# Mutating a minibinder against an Enterobacterales response regulator

The target was a response regulator from Enterobacterales, possibly a single domain of it.

Target sequence: MALLDDDANITESLKEILSNDYYQVDTYDNLKKLTQAVATNPYDAYVLDWIIGDETSFKLVKAIRSSKNKNAMIIVLTGQLSGIKDDEIVKSIHDYDIVGPYEKPIKSGIIKSNIEKYFAR

Starting minibinder: SILEDYIRRIREELEKFKKYRGTPEGEKIAEELYRLRARFIKYIYLELDKLPPDSYNSELYRELVAGFRFSVAVHKEVKRLQ

The two are predicted to dock like this:
């Protein structure tokens, strides 16, 4: 599972809470590094902040859906739900099968529950 | 409360950082602020997970969200000033 947020205190806290014997949690603070990882060693699940610097995670969502693990679970987080109604988030929901978006801070139980449901199918 | 204590301590460290920014002392303060923020964010997530599913209108939920947003704003301010 990969977590993406430019605030390392967020990703490290979630990593510590979510880590268990069934999966590894890796953290990323920029889109370029995670996009490179998706191309070489894709994850089964992603938790992505939608806004990273001046960009969105939309290109990354597309890269994941074109990767070797195209059916990975993708959860999208936002700092402010009411402020995000751009074409890219709408397309991500409709065309690219993302979960959410959820406002930060997300309860870690929501992440765990989605993982369990998604991979129990 | 623990939440208010974190906010007060983080605010104090942020003001120190602003005073000494661009110096070796300011870099040391930034490291202390990073560690303090790490503890606070973890505390917030742990407390959120203790809340029942129907708690989204509770005073504690709103205070935890406000604390989280404050911590994110501090992160952005430190980045802007560096």
């Amino acid at each position: 599972m990969a977590l993406l947020d430019d605030d390392a205190n967020i990703t490290e806290s979630l990593k510590e809470i979510l880590s268990n014997d069934y999966y590894q949690v890796d953290t990323y603070d920029n889109l370029k590094k995670l996009t490179q990882a998706v191309a070489t060693n894709p994850y089964d699940a992603y938790v992505l902040d939608w806004i990273i610097g001046d960009e969105t995670s939309f290109k990354l969502v597309k890269a994941i859906r074109s990767s070797k693990n195209k059916n990975a679970m993708i959860i999208v987080l936002t700092g402010q739900l009411s402020g995000i109604k751009d074409d890219e988030i709408v397309k991500s929901i409709h065309d690219y099968d993302i979960v959410g978006p959820y406002e930060k801070p997300i309860k870690s139980g929501i992440i765990k529950s989605n993982i369990e449901k998604y991979f129990a199918r | 409360s623990i939440l208010e204590d974190y906010i007060r301590r983080i605010r104090e460290e942020l003001e120190k950082f602003k005073k000494y920014r661009g110096t070796p002392e300011g870099e040391k303060i930034a490291e202390e602020l990073y560690r303090l923020r790490a503890r606070f964010i973890k505390y917030i997530y742990l407390e959120l997970d203790k809340l029942p599913p129907d708690s989204y209108n509770s005073e504690l939920y709103r205070e935890l969200v406000a604390g989280f947003r404050f911590s994110v704003a501090v992160h952005k301010e430190v980045k802007r000033l560096q």

All structures and binding effects described here were predicted by computation, and none was measured at the bench.

## Design 1: L46M, L48D, R69K, H75P

With L46M, L48D, R69K and H75P, the modelled interface deteriorated sharply against the starting binder, which remained the template (the best design so far). The pose shifted. Met46 still lay against the target's Ile17, but Asp48 gave up leucine's nonpolar contact with the target's Pro105 and hydrogen-bonded to Ser108. Pro75 lost the target's Asp7 and may also have distorted the binder's helix 3.

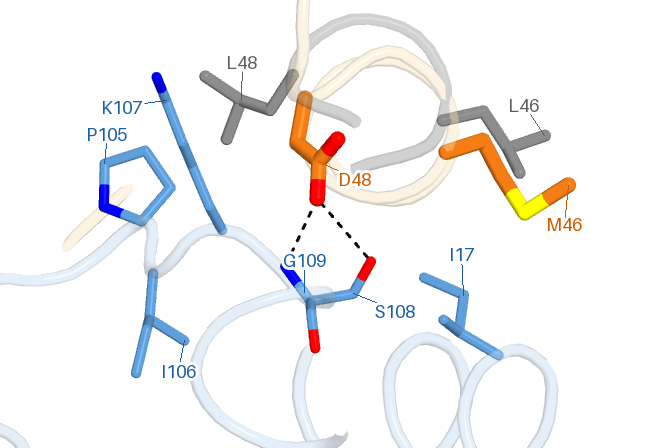
L48D and L46M near the target's Ile17, Pro105 and Ser108, with old side chains gray, new ones orange and target residues blue. In every panel, a dashed line is a polar contact in that particular model; a bond that most other predictions lack is treated as absent in the text.

## Design 2: K42Y, D49K, H75Y

Predicted binding was much weaker after K42Y, D49K and H75Y, and no reliable pose emerged. In the template, Lys42 formed a salt bridge with the target's Glu16, and Asp49 hydrogen-bonded to the backbone and side chain of its Ser108. Lysine cannot accept hydrogen bonds through its side chain as aspartate does, one possible cause of the loss.

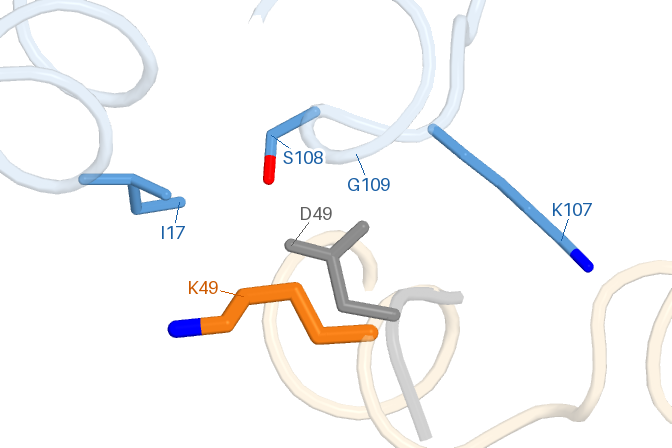
D49K, overlaid on the template's pose, near the target's Lys107 and Ser108.

## Design 3: Y34M, I41L, Y45N, L51N

Combining Y34M, I41L, Y45N and L51N weakened predicted binding. The binder's Tyr45 had spanned the target's Ser13, Leu14, Ile17 and Pro105; the smaller Asn45 hydrogen-bonded to Ser13 and touched Ile17 but left the rest. Met34 and Asn51 only grazed the target's Asn9 and Lys107, respectively. Leu41 added contact with the target's Ile10, apparently too little to compensate.

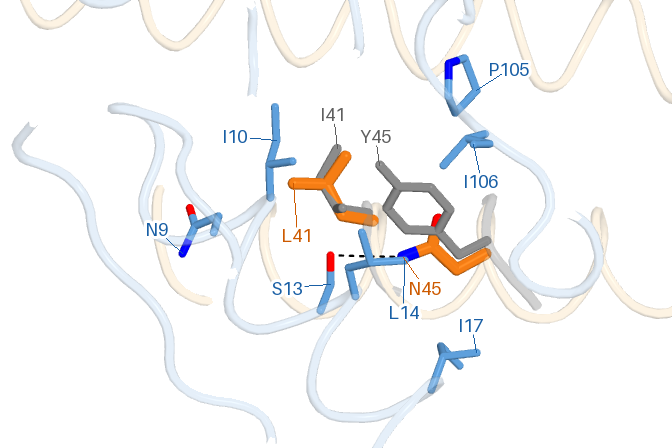
Y45N and I41L beside the target's Asn9, Ile10, Ser13 and Ile17.

## Design 4: Y45S, P53G

The modelled interface deteriorated with Y45S and P53G. Binder position 53 only brushed the target's Lys107 before and after, whereas Ser45 exchanged all of the ring's packing for a hydrogen bond to the target's Ser13. Uncovering that largely nonpolar patch was the likelier cost, although glycine could also have loosened the loop.

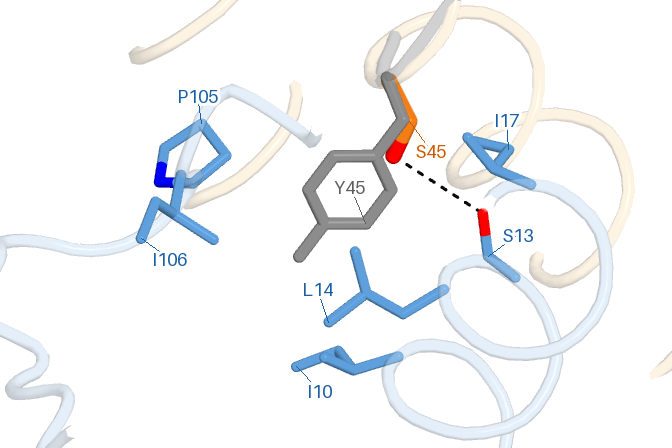
Y45S facing the target's Ser13, Leu14, Ile17 and Pro105.

## Design 5: Y56W, F68M, R69Q

Y56W, F68M and R69Q gave weaker predicted binding. The binder's Phe68 had rested against the target's Ile10, Lys104 and Pro105, and the narrower Met68 no longer reached Lys104. Trp56 lost the tyrosine's contact with the target's Lys107, while position 69 stayed at the fringe of the interface.

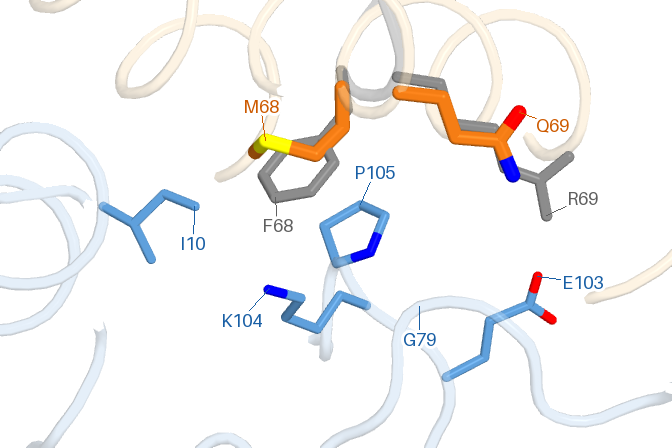
F68M and R69Q near the target's Ile10, Glu103, Lys104 and Pro105.

## Design 6: L51N, F68I

L51N with F68I made predicted binding far weaker, leaving the binder's placement uncertain. Leu51 had made a backbone hydrogen bond to the target's Lys107. Isoleucine at 68 is nonpolar but short and branched, so it may have been unable to replace the flat ring beside the target's Pro105.

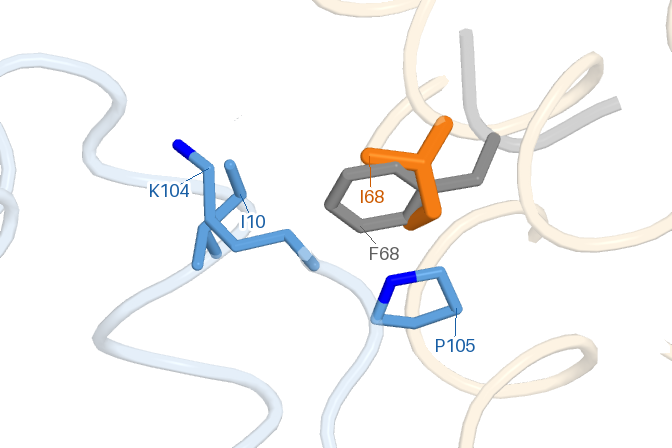
F68I with the target's Ile10, Lys104 and Pro105.

## Design 7: I10V, K42L

The modelled interface improved with I10V and K42L, and this design became the template. Leu42 surrendered the salt bridge to the target's Glu16 but kept the backbone hydrogen bond to Ser13, and its side chain nestled against Ser13, Glu16 and Ile17. Covering this face of the target's helix was plausibly worth more than an exposed charge pair. The binder's residue 10 stayed off the interface, though an indirect effect could not be excluded.

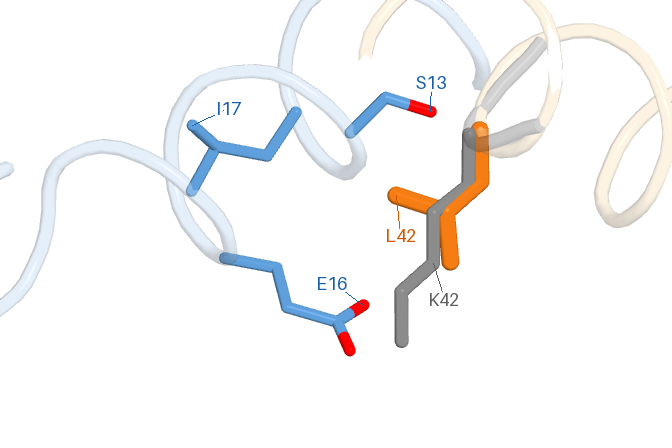
K42L against the target's Ser13, Glu16 and Ile17.

## Design 8: L42T, Y45A, L48E, F68Y

After L42T, Y45A, L48E and F68Y, predicted binding was much weaker and the complex could not be modelled with confidence. The binder's Tyr45, Leu48 and Phe68 had all met the target's Pro105, while Leu42 covered its Ile17. Making these side chains smaller or more polar together probably dismantled the nonpolar centre of the interface.

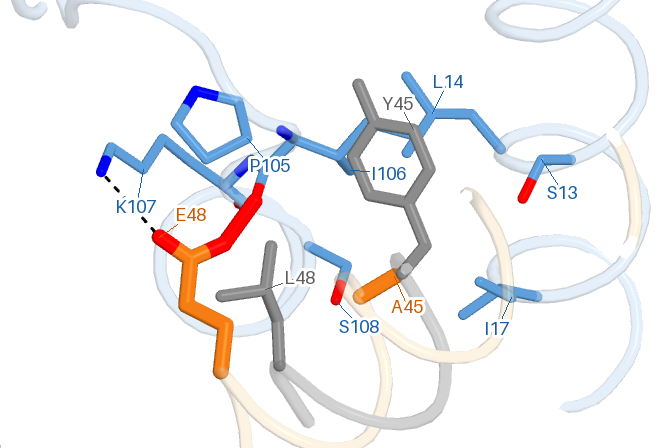
Y45A and L48E near the target's Leu14, Ile17, Pro105 and Lys107.

## Design 9: Y34H, A38G, D54N, H75N

Predicted binding grew stronger with Y34H, A38G, D54N and H75N, all of which were carried forward. His34 and Gly38 each made a backbone-mediated hydrogen bond with the target's Asn9, which Ala38 had only skimmed; removing the methyl group may have allowed a closer approach. Asn75 settled against the target's Asp7, and the binder's Lys79 gained a hydrogen bond to the backbone of Asp6. Asn54 made no lasting contact. No single mutation could be credited.

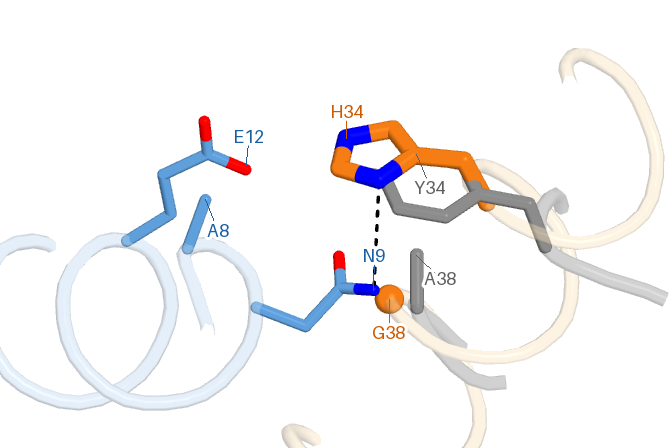
Y34H and A38G beside the target's Ala8, Asn9 and Glu12.

## Design 10: F17W, H34Y, L46R

F17W, H34Y and L46R left predicted binding essentially unchanged, so the template was kept. Tyr34 added packing against the target's Ala8 and Asn9, while Arg46 traded contact with its Ile17 for a salt bridge to Glu16. The binder's Trp17 lay away from the target. Gains and losses may have cancelled.

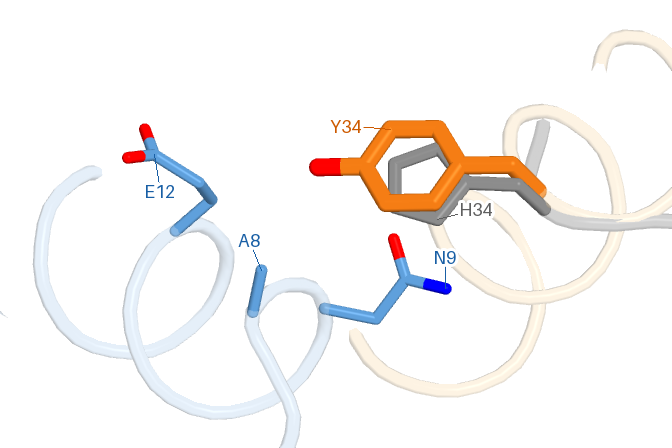
H34Y next to the target's Ala8 and Asn9.

## Design 11: H34T, I41F, K79N

H34T, I41F and K79N caused the modelled interface to deteriorate. Thr34 preserved the backbone hydrogen bond to the target's Asn9, but the short Asn79 lost lysine's bond to Asp6. Phe41 reached the target's Ile10, yet the neighbouring binder residue Leu42 lost its hold on Ser13, perhaps displaced by the bulkier ring.

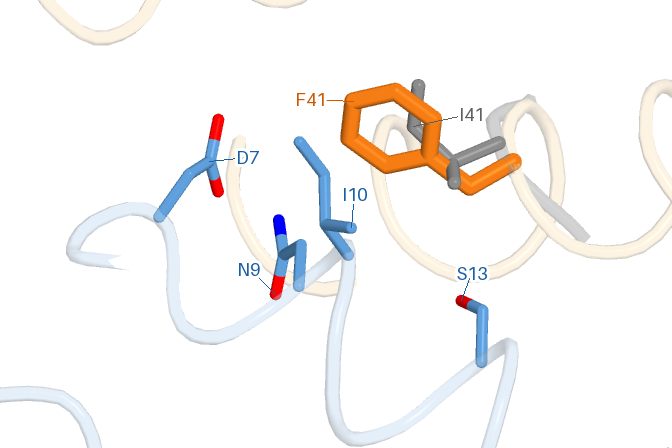
I41F among the target's Asp7, Asn9, Ile10 and Ser13.

## Design 12: R37M, F68M

Predicted binding was weaker with R37M and F68M. The uncharged Met37 could not maintain arginine's salt bridge to the target's Asp7, and Met68 again fell short of its Lys104. The binder's His34 also lost its bond to the target's Asn9. Either mutation could have been responsible.

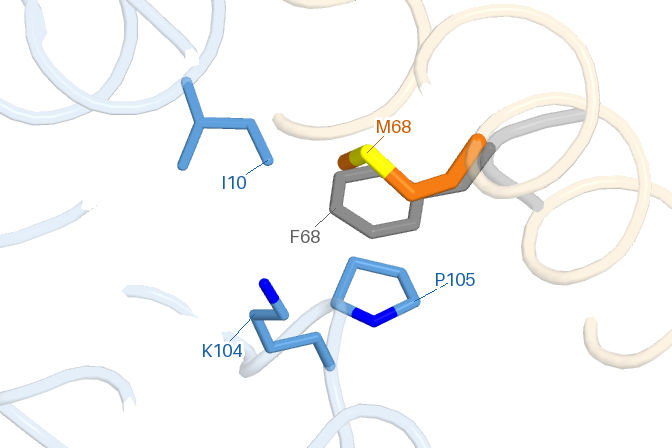
F68M near the target's Ile10, Lys104 and Pro105.

## Design 13: D5Y, E31R, L60Y, E63R

The modelled interface held steady through D5Y, E31R, L60Y and E63R, which were not retained. None of these binder positions engaged the target before or after, which probably explained why such large changes in size and charge were tolerated.

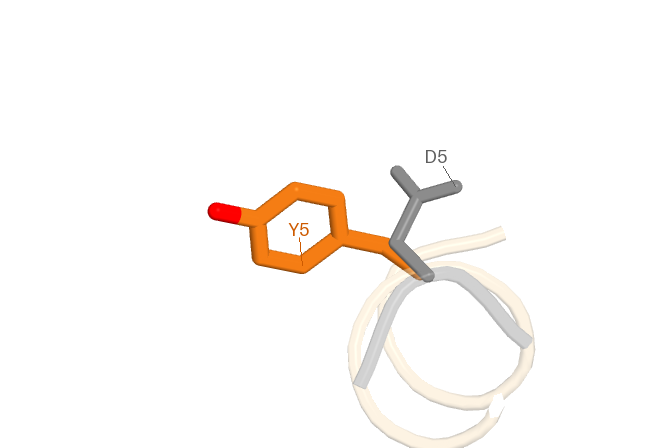
D5Y on the binder, with no target residue close enough to draw.

## Design 14: G38M, L48K, Y56D

Introducing G38M, L48K and Y56D greatly weakened predicted binding, and no dependable binding mode was found. Methionine may have crowded the target's Asn9 where Gly38 had sat close. Lys48 replaced a leucine that lay against the target's Pro105 and Lys107, potentially bringing like charges together. Tyr56 had made only glancing contacts in this template.

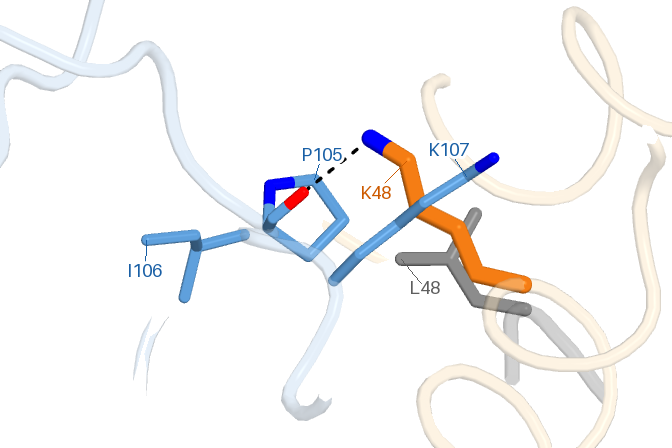
L48K near the target's Pro105, Ile106 and Lys107.

## Design 15: L42G, Y45W, R69H

The modelled interface deteriorated markedly under L42G, Y45W and R69H. Gly42 had no side chain to cover the target's Glu16 and Ile17, and His69 lost the salt bridge that Arg69 made with Glu103 in this template. Trp45 reached the target's Ile10 and hydrogen-bonded to the Ile106 backbone, but left Pro105. With the binder's Leu46 also detached from Ile17, the larger ring apparently could not offset the losses.

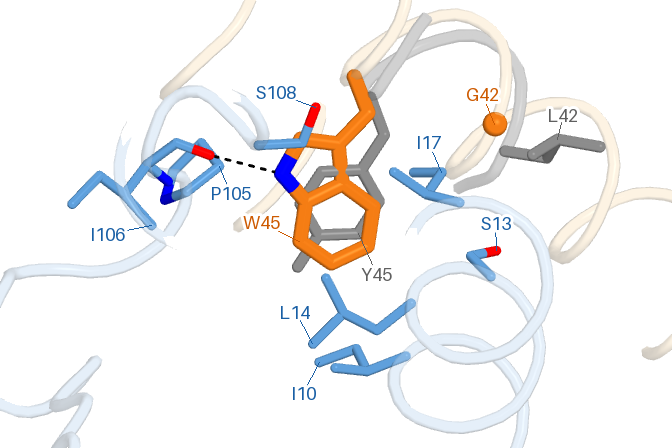
Y45W and L42G facing the target's Ile10, Ser13, Ile17, Pro105 and Ile106.

## Design 16: I2T, H34Y, A73G

I2T, H34Y and A73G strengthened predicted binding and gave a new template. The restored Tyr34 kept the backbone hydrogen bond to the target's Asn9 and added packing against it, while Thr2 and Gly73 stayed clear of the target. Since H34Y had also appeared in the neutral design 10, and tyrosine had been replaced in the improved design 9, the contacts did not fully explain the gain.

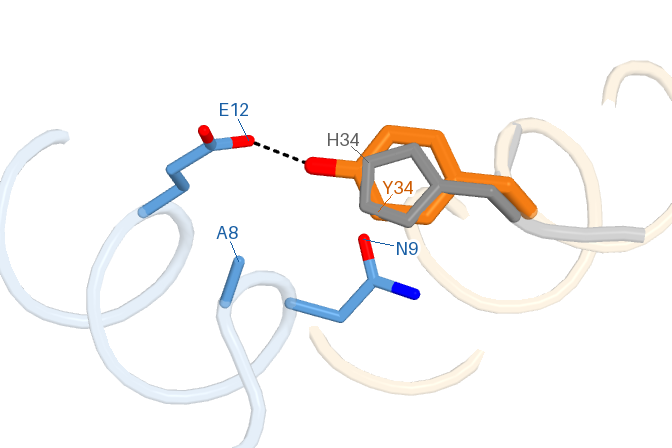
H34Y alongside the target's Ala8, Asn9 and Glu12.

## Design 17: L42D, N75Q

With L42D and N75Q, predicted binding became weaker. Asp42 hydrogen-bonded to the target's Ser13 but abandoned Ile17, as did the binder's Leu46, and it placed a negative charge near the target's Glu16. Gln75 still touched the target's Asp7, although the binder's Lys79 lost its bond to Asp6. Leaving Ile17 less covered was a likely contributor.

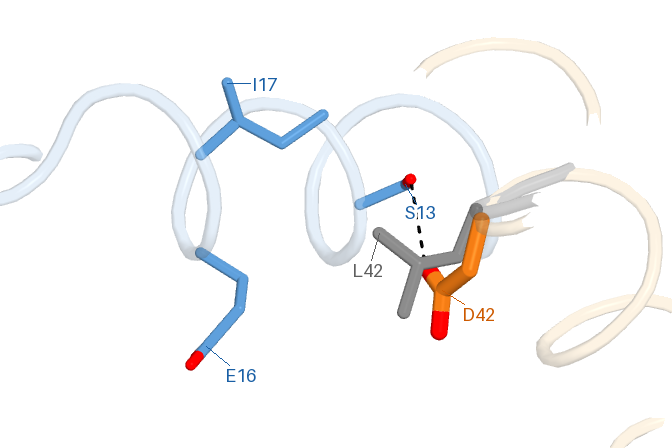
L42D near the target's Ser13, Glu16 and Ile17.

## Design 18: G38S, L42F, L51F

The modelled interface deteriorated on adding G38S, L42F and L51F. Phe42 covered the target's Ser13, Glu16 and Ile17 but lacked the backbone hydrogen bond to Ser13, and Phe51 lost the one to Lys107. Ser38 gained a backbone bond to the target's Asn9 as the binder's Tyr34 lost its own. The larger side chains may have disturbed the close fit.

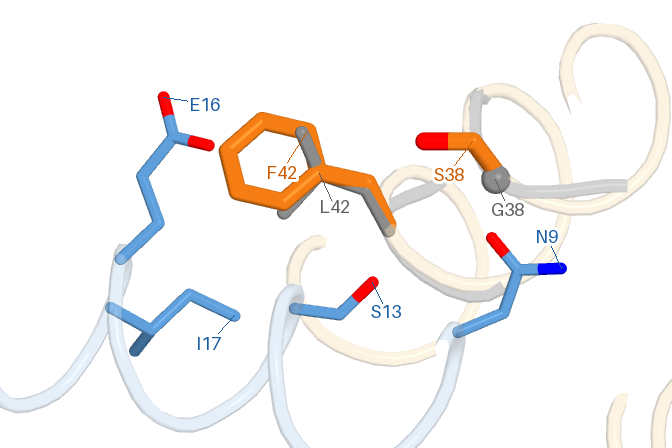
L42F and G38S beside the target's Asn9, Ser13, Glu16 and Ile17.

## What this target wants from a binder

Design 16 was the best overall, with a confidently modelled interface and far stronger predicted binding than the starting binder. It carried I2T, I10V, A38G, K42L, D54N, A73G and H75N.

Final sequence: STLEDYIRRVREELEKFKKYRGTPEGEKIAEELYRLRGRFILYIYLELDKLPPNSYNSELYRELVAGFRFSVGVNKEVKRLQ

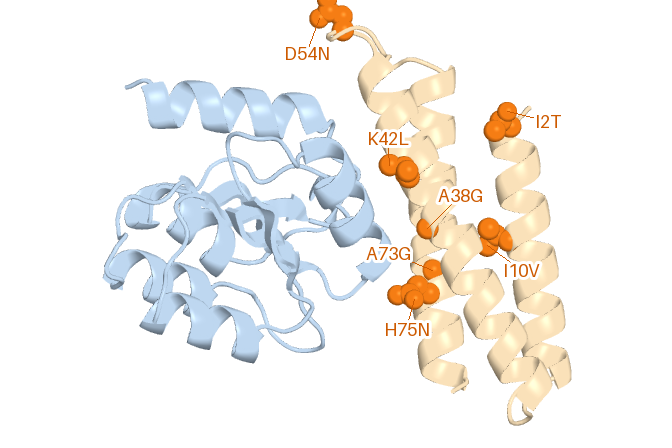
The final complex, with the target pale blue, the binder pale orange and side chains that differ from the start as orange spheres.

The predictions favored a nonpolar centre covering the target's Ile10, Leu14, Ile17 and Pro105. On the binder, this meant tyrosine at 45, phenylalanine at 68 and leucine at 42 and 48, supported by Ile41, Leu46 and Val65. Every design that replaced Tyr45, Leu48, Phe68 or the acquired Leu42 fared worse, although each carried other mutations too.

Around that centre, the models favored polar partners for the target's exposed groups: binder Arg37 and Asn75 at Asp7, Lys79 at Asp6, Arg69 at Glu103 and Asp49 at Ser108. Tyr34 and a very small residue at 38 suited the target's Asn9, while the binder's loop met Lys107 through backbone bonds from Leu51 and Pro52 and packing from Tyr56.

The predictions argued against small polar residues at binder positions 42 and 45, charge at 48, lysine at 49, extra bulk at 38, 41 or 51, and proline within helix 3. New hydrogen bonds generally did not appear to repay the loss of central nonpolar packing.